# A minibinder for Helicobacter DJ-1 family glyoxalase III

A tyrosine on one of the target's helices lies in the middle of this binding site, with methionines beside it and polar residues around the rim. The target is a DJ-1 family glyoxalase III from Helicobacter, and the binder is a 69-residue miniprotein. All structures and binding effects described here are computed predictions, and none is an experimental finding.

Target sequence: MKNVMVILANGFEEIECIAVVDVLRRAGSNVALVSISNSLEVTSQGNVKVVADKLLSNVSADSIDAVVLPGGYGGVMGMMESNELSSIVSNIHKKGKIISAICAAPLFLDKLDILGELQFTCYPSVKENIKAKNYTAIKPVIHDKNIITSQGPATALEFGLYLASILEGSDVSKSIREGMLHA

Starting binder: QYYPFKILKPEEAKFFSLEGLEVILGYYERQLKKAKEEGGVDPELVKQFKESKKQTEEYIKEKEEELAQ

The binder runs its N-terminal loop past target Tyr73, continues through a short first helix and a connecting loop, and lays its second helix along target Met77 and Glu81. Each mutant is compared with the parent sequence, meaning the best design up to that point. Swaps always refer to the binder.

## The N-terminal loop and the residues that follow

Binder Tyr3 rests against target Met80 and Lys111, while binder Ile7 has no lasting contact. Is the Y3L, I7A mutant an upgrade or a downgrade for binding?

Result: A predicted upgrade, and it becomes the parent sequence. Neither new side chain holds on to the target, but the binder's Lys6 backbone gains a hydrogen bond to target Tyr73, and binder Ile24 now meets that tyrosine too. The loop may settle differently, though neither swap can be credited alone.

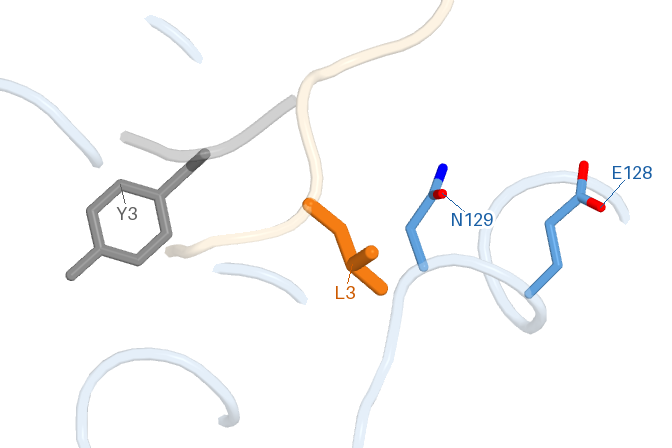
Y3L near target Glu128 and Asn129, with the old binder laid onto the new pose, the old side chain gray, the new one orange and target residues blue. Each close-up shows one of several predicted models, with close polar atoms joined by dashes; the description keeps to bonds found in a majority of the models.

Binder Phe5 nestles among target Tyr73, Val76, Met77, Met80 and Leu107, and binder Phe16 touches target Gln45. What do F5Y and F16Y together do to complex formation?

Result: It is predicted to be disfavoured, so the parent stays. Tyr5 only grazes target Tyr73 and Asn129, while Tyr16 keeps Gln45 and hydrogen-bonds to the Tyr73 backbone. A hydroxyl may be awkward in the greasy patch around position 5, but either swap could be responsible.

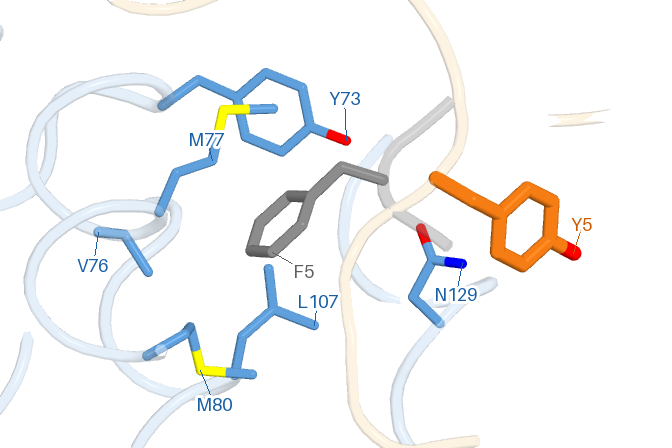
F5Y with target Tyr73, Val76, Met77, Met80, Leu107 and Asn129.

Binder Glu12, in the first helix, brushes target Tyr123 and Ser125. Binder Glu19, in the second, lies against target Asn47. What do E12I and E19I do to affinity?

Result: They lower predicted affinity sharply and are dropped. Ile12 has no stable contact, and Ile19 shifts to target Thr43. Branched hydrocarbons probably make poor substitutes for glutamate beside these polar groups.

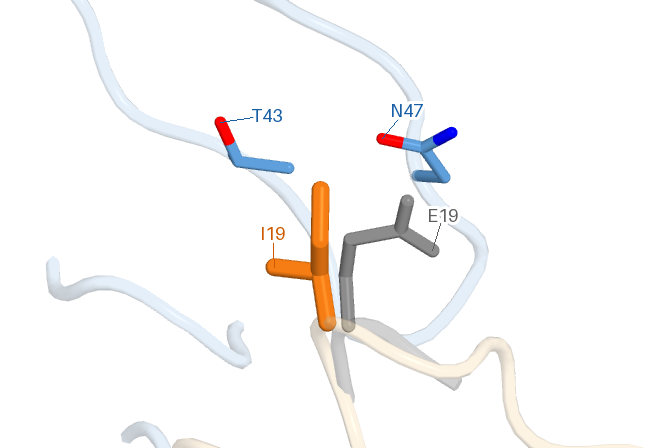
E19I with target Thr43 and Asn47.

Could F5I alone, which removes the binder's ring from the patch around target Met80 and Leu107, cost it some grip?

Result: No, the predicted grip stays about as before, and the parent is retained. Ile5 merely skims target Tyr73 and Asn129. The contacts do not explain why so much packing can go so cheaply, and they caution against blaming the F5Y, F16Y result on lost packing alone.

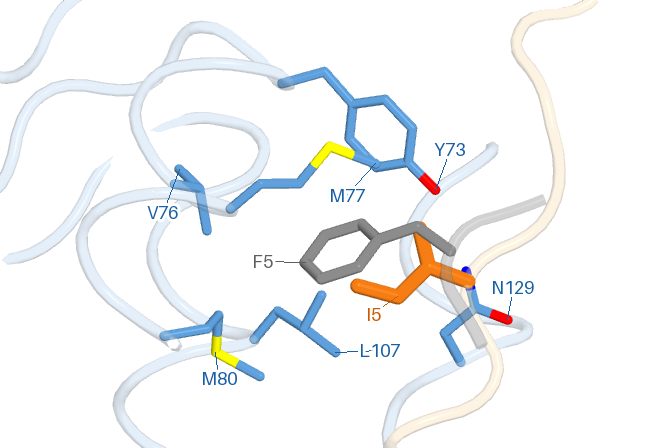
F5I with target Tyr73, Val76, Met77, Met80, Leu107 and Asn129.

## The two helices and the chain's beginning

E19V replaces the binder glutamate next to target Asn47. Would this mutant bind less well than the parent sequence?

Result: Yes, far less well in the prediction, and it is discarded. Val19 makes only glancing contact with target Thr43 and Asn47. This single swap shows that position 19 matters, perhaps because the asparagine suits a long, polar neighbour.

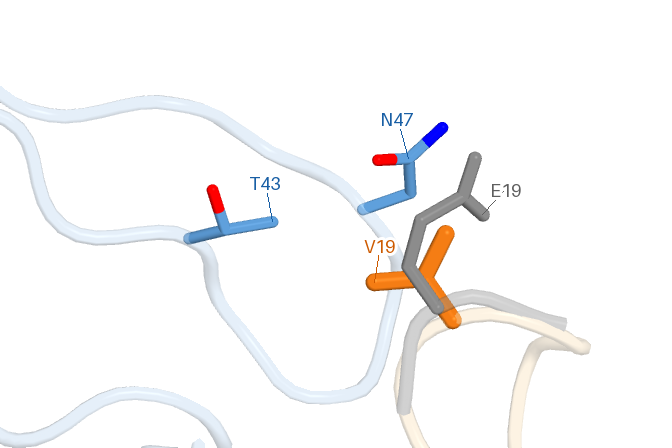
E19V with target Thr43 and Asn47.

Binder Glu12 has only light contact with target Tyr123 and Ser125. Which direction does binding move with E12N?

Result: Steeply downward, as modelled, so Glu12 stays. The mutant cannot be placed on the target with confidence. Asparagine is shorter, uncharged and less suited to a helix, any of which could matter, but the light contacts do not account for so large an effect.

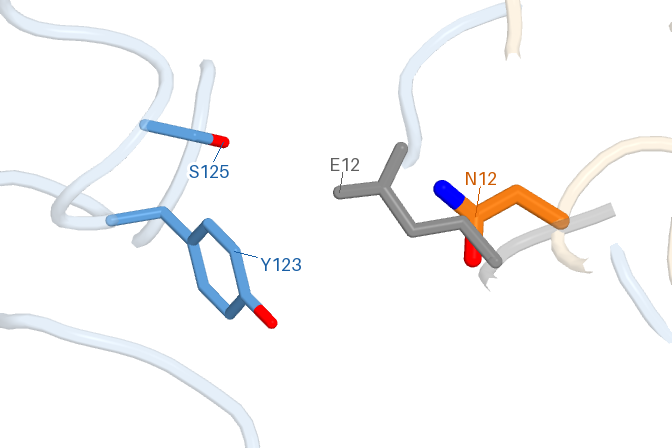
E12N with target Tyr123 and Ser125.

Binder Tyr27, on the second helix, lies across target Met77 and Glu81. Is Y27M an upgrade or a downgrade?

Result: A large predicted downgrade, which is not kept. No reliable bound arrangement emerges. A flexible methionine probably cannot replace the broad, rigid face that the ring offers target Met77.

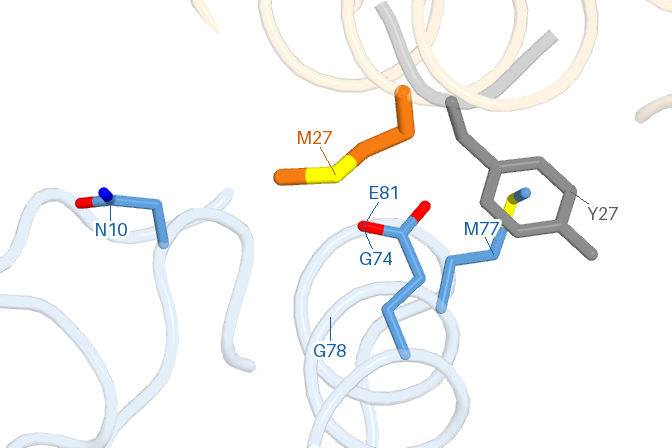
Y27M with target Asn10, Gly74, Met77, Gly78 and Glu81.

In the N-terminal loop, binder Gln1 grazes target Lys111 and binder Leu8 leans on target Tyr73. How does complex formation fare with Q1R and L8Q?

Result: It is predicted to be strongly disfavoured, and the parent stands. The mutant's position on the target is uncertain. Glutamine may give the Tyr73 ring poorer cover than leucine, or arginine may repel Lys111. The paired swaps leave both possibilities open.

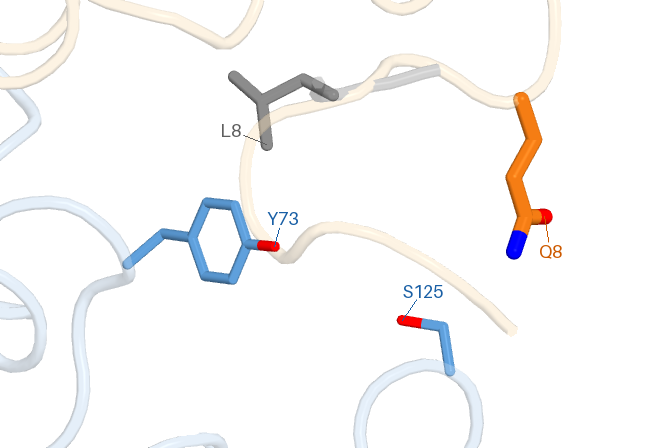
L8Q with target Tyr73 and Ser125, the mutant laid onto the earlier design's pose.

## Around target Tyr73 and Met80

Binder Leu3 has no persistent contact, while binder Phe5 occupies the patch formed by target Tyr73, Val76, Met77, Met80 and Leu107. What do L3Y and F5I together do to affinity?

Result: They raise predicted affinity, and this mutant becomes the parent sequence. Tyr3 fits against target Met80, Leu107, Asp110 and Lys111, hydrogen-bonding to Asp110 and the Asn129 backbone. Ile5 touches target Tyr73 and Met80. Binder Lys9 reaches target Ser125 and takes over the Glu128 salt bridge from binder Lys6, whose backbone now bonds to Asn129.

F5I alone was neutral, so the gain points to tyrosine in this setting. The starting design had Tyr3 without these hydrogen bonds, which suggests that the smaller Ile5 makes room for the ring.

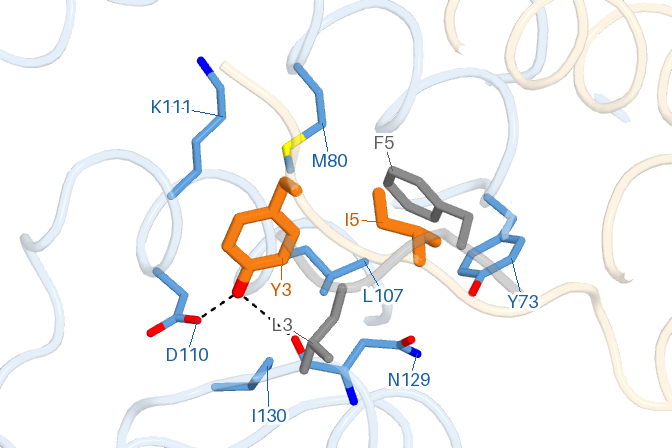
L3Y and F5I with target Tyr73, Met80, Leu107, Asp110, Lys111, Asn129 and Ile130.

Binder Ile5 now sits against target Tyr73 and Met80, and binder Glu19 still meets target Asn47. Could I5V with E19M cost some grip?

Result: Yes, the modelled grip loosens greatly, and both swaps are dropped. The shorter Val5 keeps Tyr73 but loses Met80, while Met19 moves to target Thr43. Every nonpolar replacement of Glu19 has weakened the Asn47 contact, so length alone seems insufficient there, although Val5 may share the blame.

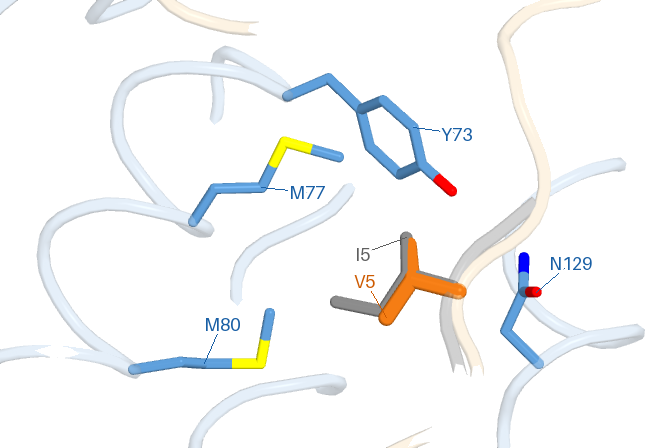
I5V with target Tyr73, Met77, Met80 and Asn129.

In this parent, binder Glu12 hydrogen-bonds to target Ser125, and binder Ile24 contacts target Tyr73 and Met77. Would the E12R, I24T mutant bind less well?

Result: Yes, it is expected to bind far less well and is set aside. Arg12 touches target Tyr123 without the serine bond, and binder Lys9 loses Ser125 too. Thr24 keeps only Met77, which binder Ile5 now also touches. Charge reversal and reduced hydrophobic cover are both plausible costs.

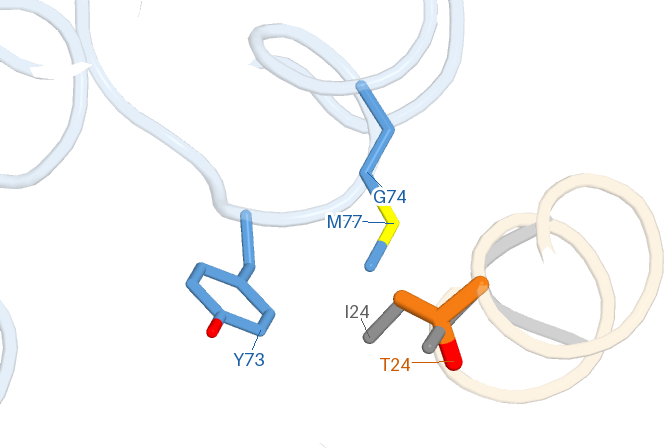
I24T with target Tyr73, Gly74 and Met77.

I24H changes only the binder isoleucine that bridges target Tyr73 and Met77. Which direction does binding move?

Result: Downward in the prediction, so Ile24 stays. His24 still touches both residues, and binder Pro4 and Ile5 gain contacts. However, binder Phe16 leaves target Tyr73, and binder Ser17 loses its backbone pairing with target Gln45 and its contact with Gly46. The polar ring may seat differently enough to disturb the connecting loop.

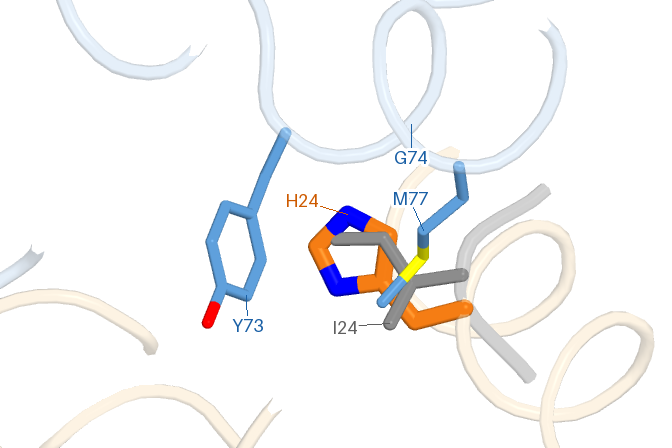
I24H with target Tyr73, Gly74 and Met77.

## The connecting loop and target Gln45

Binder Phe16 lies against target Gln45 and Tyr73. Is F16Q an upgrade or a downgrade?

Result: A computed upgrade, carried forward as the parent sequence. Gln16 gives up Tyr73 but stays against Gln45 and hydrogen-bonds to it. An amide can both donate and accept hydrogen bonds, which probably suits this polar edge better than a phenyl ring does.

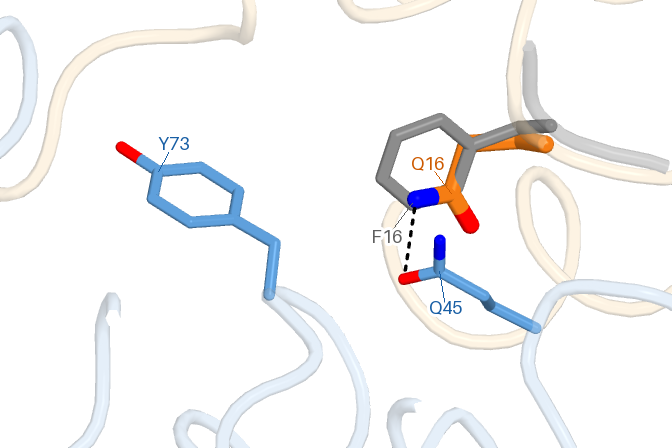
F16Q with target Gln45 and Tyr73.

Binder Lys9 touches target Ser125 and forms a salt bridge with Glu128, while binder Gly20 just reaches target Gln45. What happens to complex formation with K9T and G20N?

Result: It is predicted to be heavily disfavoured, and neither swap is kept. Thr9 loses hold of the target, although binder Lys6 picks up the salt bridge. Asn20 presses against Gln45, while binder Gln16 loses its hydrogen bond, Ser17 leaves target Gly46 and Glu19 leaves target Asn47. A side chain at position 20 may crowd this corner, but its effect cannot be separated from that of K9T.

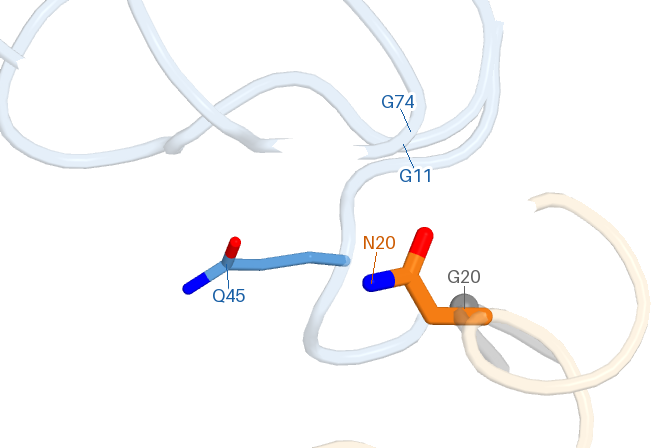
G20N with target Gly11, Gln45 and Gly74.

Binder Lys6 uses its backbone to hydrogen-bond with target Tyr73 and Asn129. Binder Ser17 bonds to the backbone of target Gln45 and touches Gly46. What do K6L and S17H do to affinity?

Result: They lower predicted affinity greatly, leaving the parent in place. No trustworthy binding geometry is found. Histidine may be too bulky for the serine's close approach, or leucine may reshape the N-terminal loop.

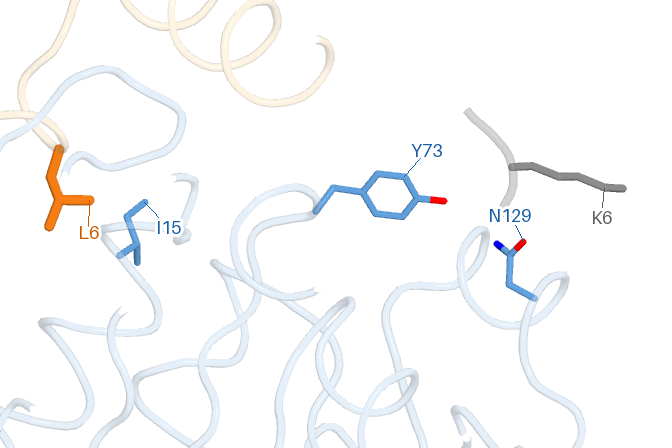
K6L with target Ile15, Tyr73 and Asn129, the mutant laid onto the earlier design's pose.

## Along target Met77 and Glu81

On the binder's second helix, Tyr28 covers target Met77 and Gln31 hydrogen-bonds to target Glu81. Could Y28S with Q31L cost some grip?

Result: Yes, the predicted grip loosens substantially, and the mutant is dropped. Neither new residue maintains contact, and binder Lys6 loses its bond to target Asn129. Serine is probably too small to cover the methionine, and leucine's side chain cannot hydrogen-bond.

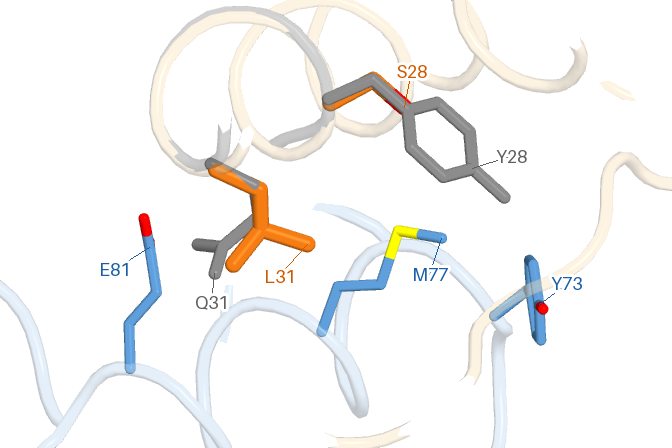
Y28S and Q31L with target Tyr73, Met77 and Glu81.

Binder Glu12 bonds to target Ser125, and binder Tyr27 spans target Met77 and Glu81. Would the E12L, Y27R mutant bind less well than the parent sequence?

Result: Yes, much less well according to the model, so it is not adopted. Arg27 touches target Met77 and Gly78 and forms a salt bridge with Glu81. Leu12 meets target Tyr123 without the serine bond, and binder Lys6 loses its bond to target Asn129. Both positions were sensitive to single swaps, and the new salt bridge apparently cannot repay what is lost.

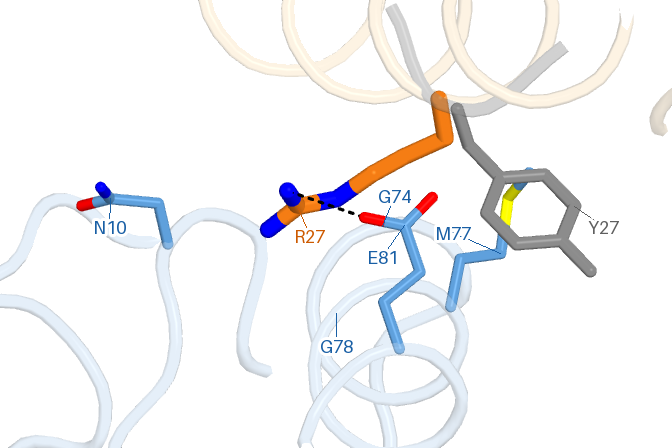
Y27R with target Asn10, Gly74, Met77, Gly78 and Glu81.

Binder Lys6 makes backbone bonds to target Tyr73 and Asn129, and binder Gln16 bonds to target Gln45. Which direction does binding move with K6M and Q16H?

Result: Sharply downward, as computed, and the parent holds. Met6 trades the backbone bonds for contact with target Tyr73, Met77 and Leu107, while binder Tyr3 loses Leu107 and Asp110. His16 touches Gln45 without bonding. Methionine may draw the loop into the greasy patch and displace Tyr3, though Q16H could also contribute.

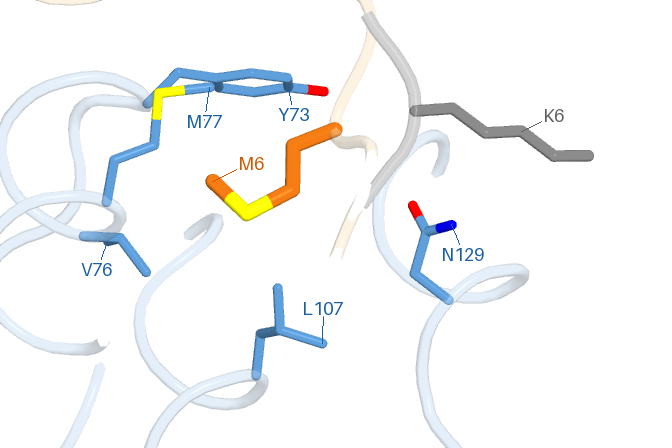
K6M with target Tyr73, Val76, Met77, Leu107 and Asn129.

## What this target wants

The best design is the parent established by F16Q. It differs from the start by F5I, I7A and F16Q, and is predicted to bind far better, with a confidently modelled interface.

Final binder: QYYPIKALKPEEAKFQSLEGLEVILGYYERQLKKAKEEGGVDPELVKQFKESKKQTEEYIKEKEEELAQ

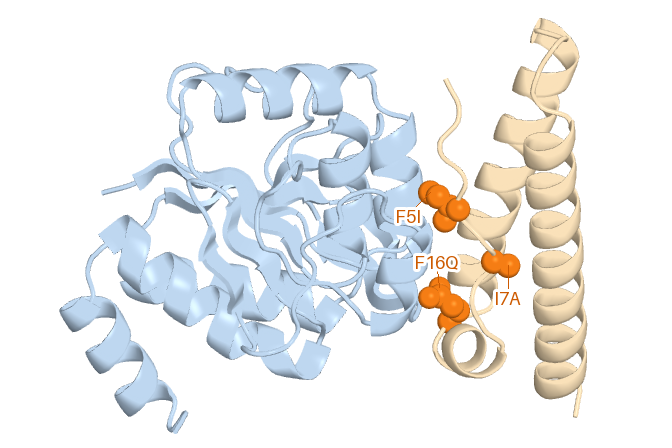
The final complex, with the target pale blue, the binder pale orange and side chains that differ from the start shown as orange spheres.

The predictions favour nonpolar cover over target Tyr73, Met77 and Met80, supplied by binder Ile5, Leu8, Ile24, Tyr27 and Tyr28. They favour tyrosine at binder position 3 when isoleucine sits at 5, a pairing in which the ring reaches target Asp110 and Asn129.

At the rim, they favour polar binder residues: Lys9 for target Glu128, Glu12 for Ser125, Gln16 and Ser17 for Gln45, Glu19 for Asn47, and Arg30 and Gln31 for Glu81. Single swaps support Glu12, Gln16, Glu19, Ile24 and Tyr27 most directly, while Arg30 was never varied.

The predictions disfavour nonpolar replacements for binder Glu12 or Glu19, polar residues at 24 and loss of the ring at 27. On the weaker evidence of paired swaps, they also argue against greasy side chains at 6 and added bulk at 17 or 20.